# Minibinder design against a Campylobacter HTH domain-containing protein

The site on this HTH domain-containing protein from Campylobacter mixes greasy and aromatic side chains with charges of both signs. A binder has to cover the nonpolar surface without leaving nearby charges stranded away from water or a partner. The starting design, a 78-residue minibinder, approaches with its first and third helices.

Target: MIKLYDELMKNRQLTKSTQLVFYVLNDFYKSSKNTNKHGEKVCRIKSKDIQALLNISQQTVVRAMKALSKAGYIEVSHGYLHVYEIKVLKVFK

Starting design: MSEEKKSKEFFEKMEEAFDTLTRYYSEIVENRGSLSPERIREIKDELEDLIKYFKKEKNSRAAVIMIKLLENVLDLLN

All structures here are modeled, so every binding effect is a prediction rather than a measurement. Each candidate carries replacements in the binder and is compared with the template, the best design up to that point.

## 1. R61M

Binder Arg61, in helix 3, forms a salt bridge with target Asp27 and lies against Phe28 and Leu53. With R61M, the binder is predicted to grip the target far worse, and the template stays. No reliable pose emerges. Methionine keeps a long, flexible chain but has no charge, which suggests that the pairing with Asp27 matters greatly.

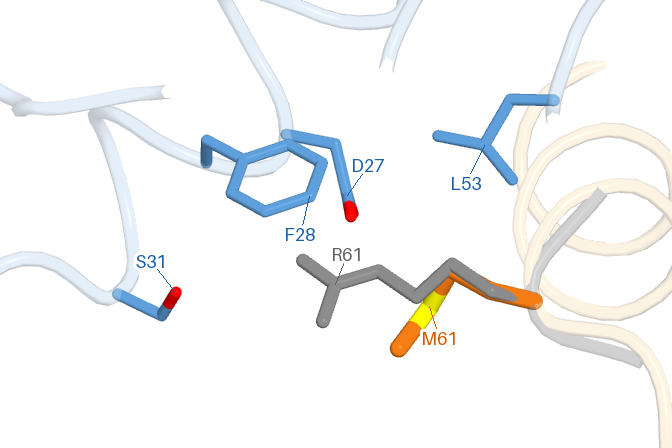
R61M overlaid on the template's pose near target Asp27, Phe28 and Leu53, with the old side chain gray, the new one orange and target residues blue. Here and below, any dashes link polar atoms that lie close in one sampled model; the discussion ignores those that don't recur across predictions.

## 2. T22Q, V29S, L69A

In helix 1, Thr22 touches target Met9 and Val29 grazes target Ile2; in helix 3, Leu69 rests on target Tyr23. These replacements are expected to weaken the complex and are dropped. The binder's placement becomes uncertain. Shrinking Leu69 may uncover the tyrosine ring, though any of the three could be responsible.

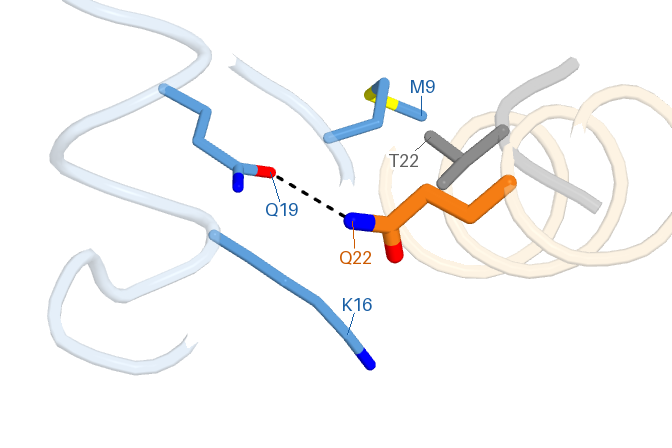
T22Q with target Met9, Lys16 and Gln19.

## 3. E15K, R61H

Glu15, in helix 1, pairs with target Lys16, while Arg61 pairs with target Asp27. This variant shows much poorer predicted binding, with no dependable pose, and is set aside. Both salt bridges are probably lost: lysine puts like charges together, and histidine is short and mostly neutral.

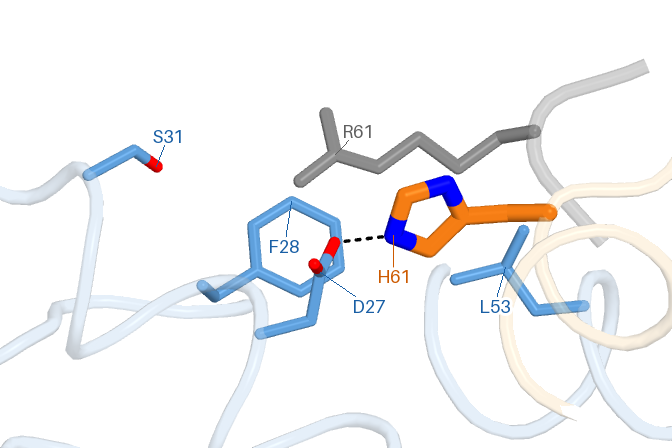
R61H with target Asp27, Phe28 and Leu53.

## 4. R61Q, A62Q, L76I

Along helix 3, Arg61 bridges to target Asp27, Ala62 touches target Leu53, and Leu76 meets target Ile2. The candidate is modeled to bind far less tightly than the template, which stands. Its contacts cannot be read reliably. Glutamine can form hydrogen bonds but lacks arginine's charge, a plausible cause that the other replacements leave unproven.

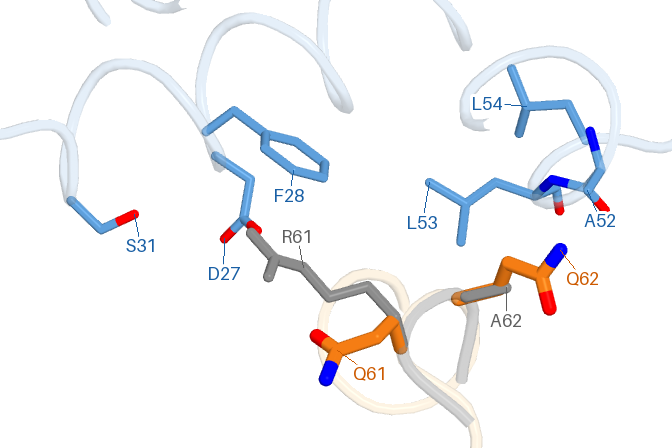
R61Q and A62Q overlaid on the template's pose near target Asp27, Phe28 and Leu53.

## 5. E15R, V29I, L76E

Glu15 pairs with target Lys16, and Val29 and Leu76 both reach target Ile2, the valine only lightly. The replacements are predicted to weaken binding and are not kept. The model finds no settled arrangement. Arginine may repel Lys16, and glutamate is a poor match for a nonpolar neighbor.

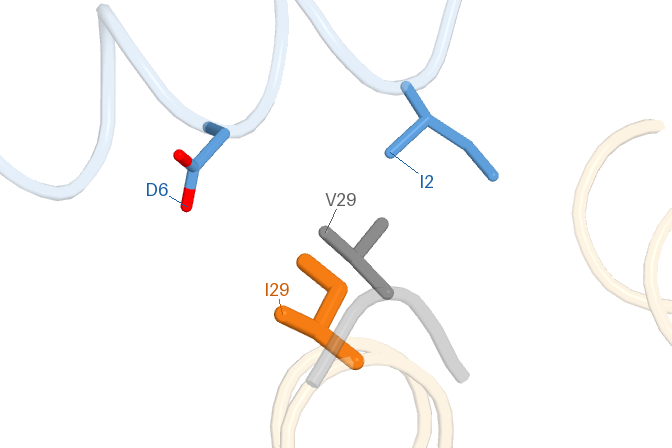
V29I with target Ile2 and Asp6.

## 6. F18D, Y25M, R61W

In helix 1, Phe18 sits among target Lys16, Gln19, Leu20 and Tyr23. Tyr25 covers target Tyr5, Asp6 and Met9 and hydrogen-bonds to the backbone of target Ile2, while Arg61 holds target Asp27. With these replacements, the predicted grip is far worse, and the template remains. No convincing pose forms, perhaps because two well-seated rings and a salt bridge go at once.

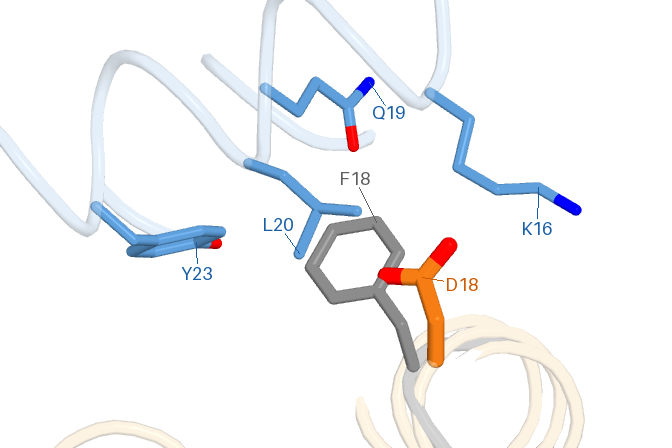
F18D overlaid on the template's pose near target Lys16, Gln19, Leu20 and Tyr23.

## 7. F18W

Phe18 fills the space bordered by target Lys16, Gln19, Leu20 and Tyr23. F18W is expected to weaken the complex and is discarded. The pose is uncertain, but tryptophan is still aromatic, so its larger size or different shape is the likely problem.

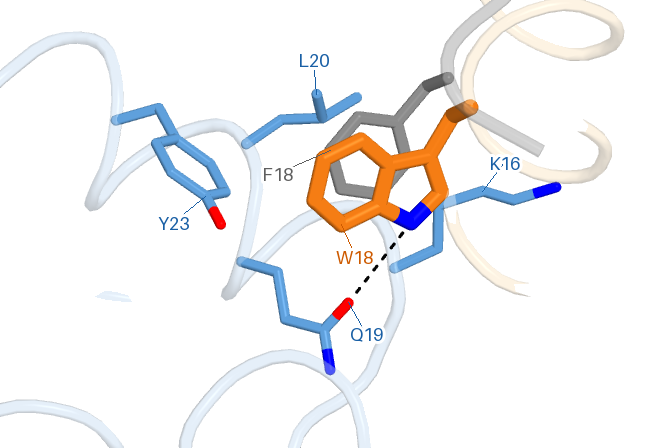
F18W with target Lys16, Gln19, Leu20 and Tyr23.

## 8. F11N, E15D, R61Y

Phe11, in helix 1, lies against target Leu54 and Asn55; Glu15 and Arg61 pair with target Lys16 and Asp27. The variant shows poorer computed binding and is left behind. It has no trustworthy pose. Aspartate preserves the negative charge, so suspicion falls more on the lost Phe11 ring and Arg61 charge.

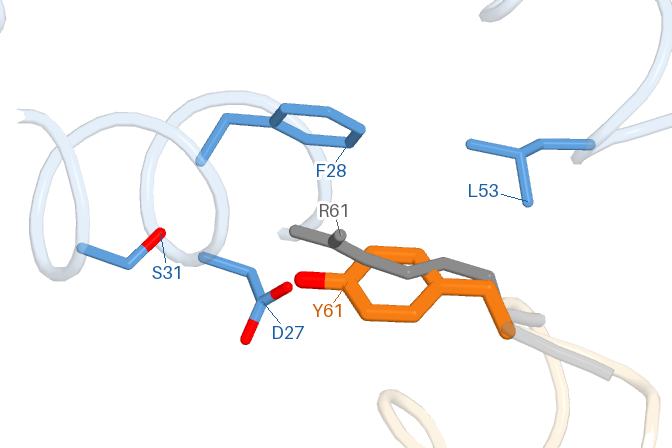
R61Y overlaid on the template's pose near target Asp27, Phe28 and Leu53.

## 9. S26L

Ser26, in helix 1, has no lasting contact with the target. The S26L candidate is predicted to bind more tightly and becomes the template. Leucine only brushes target Lys10, which hardly explains the gain. It favors a helix more than serine does and may steady this stretch of the binder.

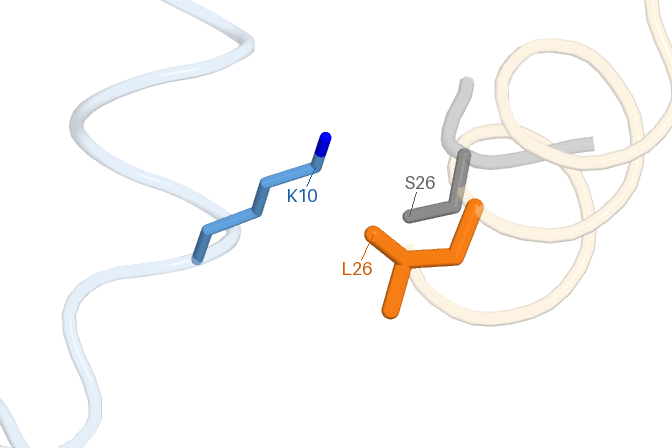
S26L with target Lys10.

## 10. M14R

Met14, in helix 1, rests against target Leu54. M14R is predicted to weaken binding, so methionine stays. Arginine still touches Leu54 and adds a hydrogen bond to its backbone. Placing a charge beside nonpolar surface may cost enough to cancel or outweigh that bond.

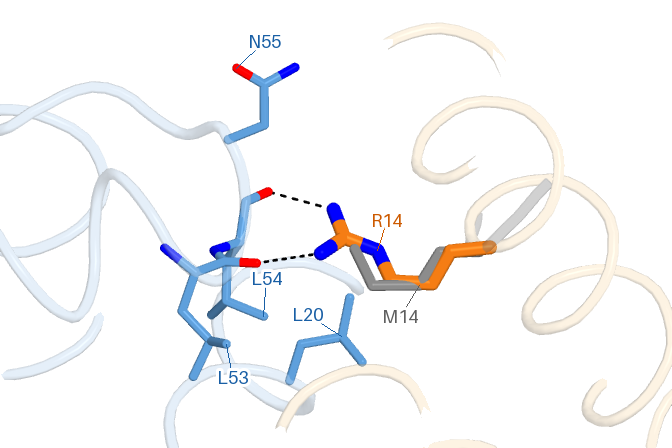
M14R with target Leu20, Leu53, Leu54 and Asn55.

## 11. E15D, K68R, N72Y

In this template, Glu15 only skims target Lys16. In helix 3, Lys68 pairs with target Asp27, and Asn72 touches and hydrogen-bonds to target Tyr5. With all three replacements, the binder is expected to grip better, and it becomes the template.

Asp15 forms a salt bridge with Lys16, and Arg68 keeps the one with Asp27. Tyr72 lies against target Lys3 and Tyr5 and hydrogen-bonds to Asp6. Binder Tyr25, Ile65 and Val73 gain contact with target Lys10, Tyr23 and Met9 respectively, while binder Thr22 leaves Met9. Broader coverage and better charge pairing may both contribute.

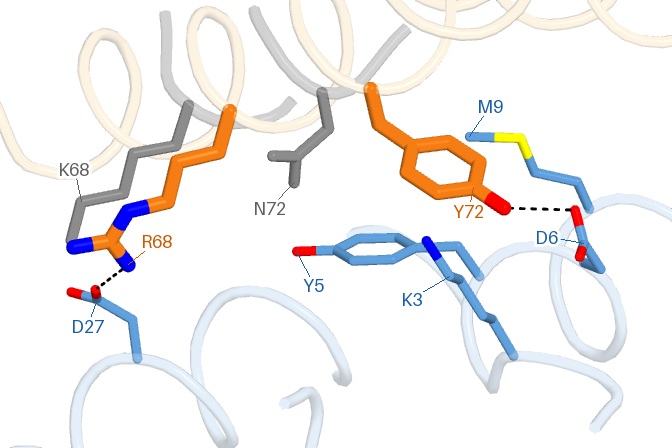
N72Y and K68R with target Lys3, Tyr5, Asp6 and Asp27.

## 12. Y72K

Tyr72 covers target Lys3 and Tyr5 and hydrogen-bonds to Asp6. Y72K is expected to weaken the complex, so tyrosine is retained. Lysine touches target Met1 and Tyr5 and bonds to the Lys93 backbone, but does not pair with Asp6. Binder Leu76 regains target Ile2, while Tyr25 and Val73 lose target Lys10 and Met9. Tyrosine's flat ring and hydroxyl apparently suit this spot better than a flexible cation.

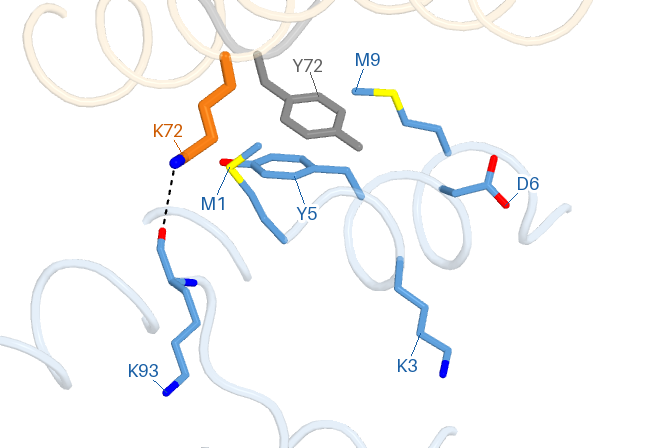
Y72K with target Met1, Lys3, Tyr5, Asp6 and Lys93.

## 13. S2I, L76K

Neither Ser2, in the binder's opening loop, nor Leu76, late in helix 3, holds a steady target contact in this template. The variant shows better predicted binding and takes over as the template. Lys76 forms a salt bridge with target Asp6, while binder Ile2 makes no lasting contact. The new charge pair is the likelier explanation, although it is not tested alone.

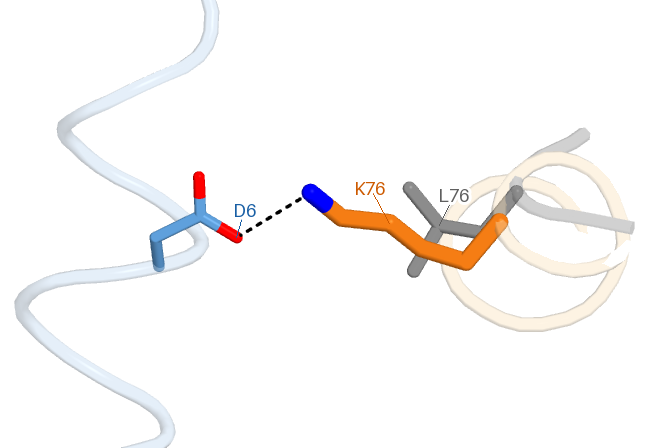
L76K with target Asp6.

## 14. F11I, R61A, L69I

Phe11 spans target Leu53, Leu54 and Asn55; Arg61 engages target Asp27, Phe28 and Leu53; and Leu69 touches target Tyr5 and Tyr23. The candidate is computed to bind far less tightly than the template and is dropped. Its pose is unresolved. Alanine removes both the charge and the reach of Arg61, and isoleucine may cover less than the Phe11 ring.

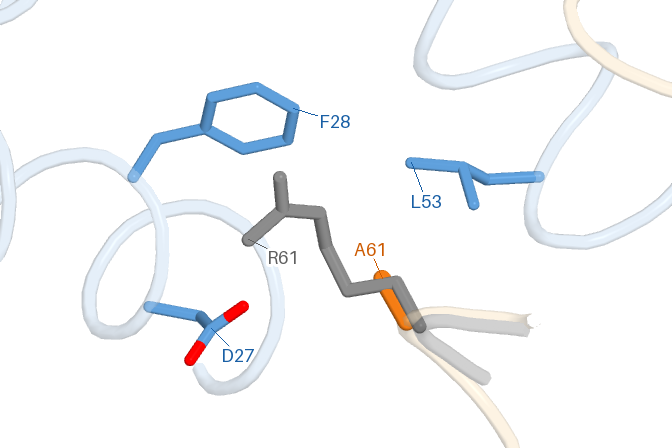
R61A overlaid on the template's pose near target Asp27, Phe28 and Leu53.

## 15. D15Q, Y25I, L69T

Asp15 pairs with target Lys16. Tyr25 now hydrogen-bonds to target Asp6 and covers Met9 and Lys10, and Leu69 meets target Tyr5 and Tyr23. The replacements are predicted to weaken binding sharply, leaving the template in place. No clear pose results. Losses of charge, aromatic surface and nonpolar bulk could each play a part.

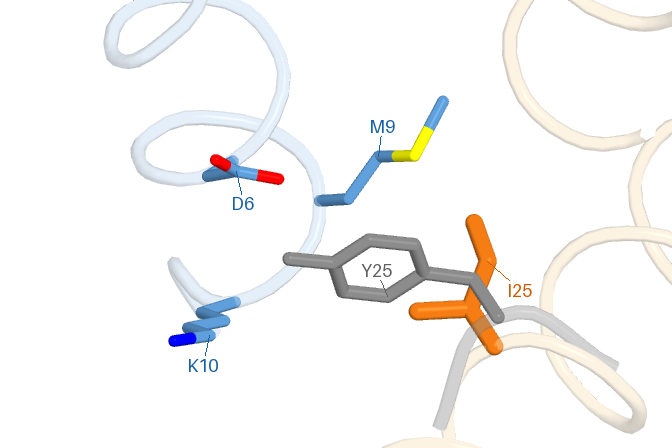
Y25I overlaid on the template's pose near target Asp6, Met9 and Lys10.

## 16. M1N, T22Q, A62V, L69I

Binder Met1 and Thr22 have no steady target contact here, Ala62 just reaches target Leu53, and Leu69 touches target Tyr5 and Tyr23. With these replacements, the modeled grip improves, and the candidate becomes the template.

Val62 sits more fully against Leu53, a plausible benefit of added nonpolar bulk. Ile69 keeps only Tyr23, Gln22 grazes target Met9 and Gln19, and Asn1 stays free. Binder Phe18, Asp19 and Leu21 pick up target Tyr23, Lys16 and Met9 respectively, while Val73 loses Met9. Credit cannot be divided, but T22Q and L69I are evidently tolerable here despite appearing in earlier rejected candidates.

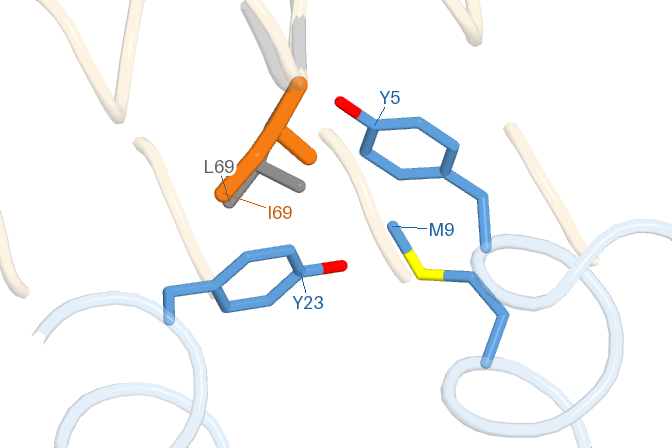
L69I with target Tyr5, Met9 and Tyr23.

## 17. F11Y, R32D, I69F, Y72H

Phe11 covers target Leu53, Leu54 and Asn55, and Arg32, in a loop, sits near the like charge of target Lys10. Ile69 touches target Tyr23, and Tyr72 engages target Lys3, Tyr5 and Asp6. The set is expected to weaken the complex greatly and is not adopted.

Tyr11 bonds to the backbone of target Ala52 but leaves Leu53. Asp32 finds no partner, and Phe69 adds Tyr5. His72 touches target Ile2 and Tyr5 without bonding to Asp6. Binder Tyr25 and Arg61 also lose target Lys10 and Leu53, suggesting that the new rings shift the fit unfavorably.

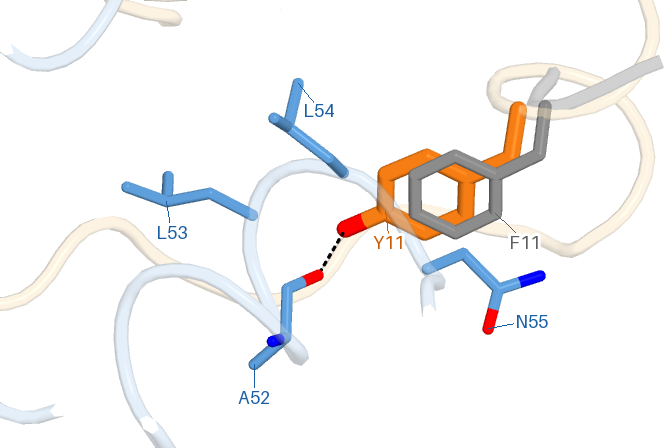
F11Y with target Ala52, Leu53, Leu54 and Asn55.

## 18. M14R

Met14 still lies against target Leu54. On this template, the M14R variant shows essentially unchanged predicted binding, and methionine is kept. Arginine touches target Leu20 and bonds to the Leu54 backbone, but binder Phe18, Asp19 and Ile65 lose close contact with target Tyr23, Lys16 and Asp27. Gains and losses seem to balance here, unlike in candidate 10, so the effect appears to depend on the surrounding residues.

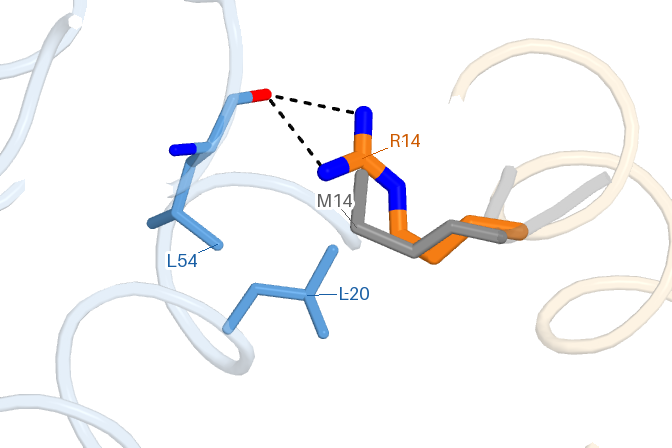
M14R with target Leu20 and Leu54.

## 19. F11L, D15S, D19N, R32V

Phe11 covers target Leu53, Leu54 and Asn55, Asp15 and Asp19 both pair with target Lys16, and Arg32 lies near target Lys10. The candidate is predicted to bind far less tightly, and the template holds. The model cannot place it reliably. Neutralizing both partners of Lys16 and removing the Phe11 ring probably outweigh any relief of repulsion at position 32.

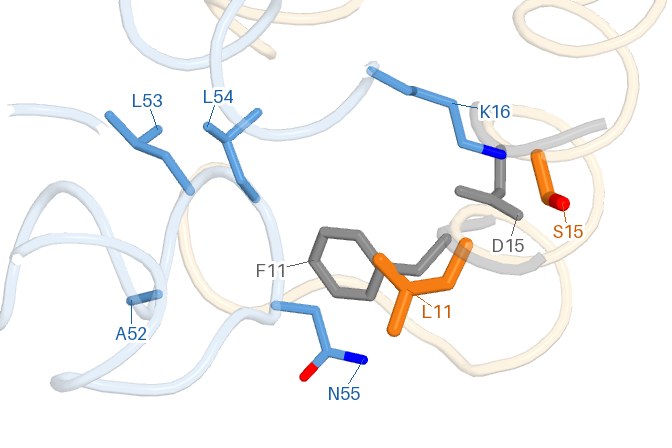
F11L and D15S overlaid on the template's pose near target Lys16, Leu53, Leu54 and Asn55.

## What the target wants

Candidate 16 is the best design overall, with a confidently modeled interface and far better predicted binding than the start. It carries M1N, S2I, E15D, T22Q, S26L, A62V, K68R, L69I, N72Y and L76K.

Final design: NIEEKKSKEFFEKMDEAFDTLQRYYLEIVENRGSLSPERIREIKDELEDLIKYFKKEKNSRVAVIMIRILEYVLDKLN

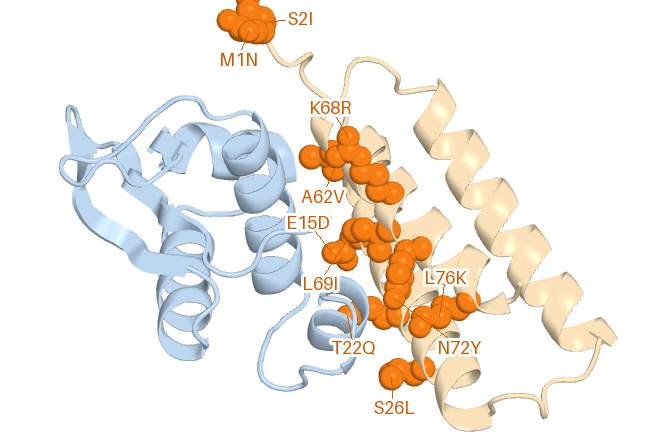
The final complex, with the target pale blue, the binder pale orange and side chains that differ from the start as orange spheres.

The predictions favor complementary charges around a nonpolar center. Binder Arg61 and Arg68 pair with target Asp27, Asp15 and Asp19 with target Lys16, and Lys76 with target Asp6. Every candidate that replaces Arg61 fares worse, though only R61M tests the position alone.

Between these charges, the models favor phenylalanine at binder position 18, against target Leu20 and Tyr23, and at position 11, against target Leu53 and Leu54. Aliphatic Met14, Leu21, Val62, Ile65 and Ile69 fill in around them, and leucine at 26 helps with little direct contact. Tyrosines at 25 and 72 supply both ring surface and hydrogen bonds to target Asp6.

The predictions argue against removing the charge at binder position 61, enlarging Phe18 to tryptophan or exchanging Tyr72 for lysine. On evidence from combined replacements only, they also disfavor neutral or positive side chains facing target Lys16 and the loss of the rings at 11 and 25. An extra backbone hydrogen bond, as Arg14 shows, need not improve the design.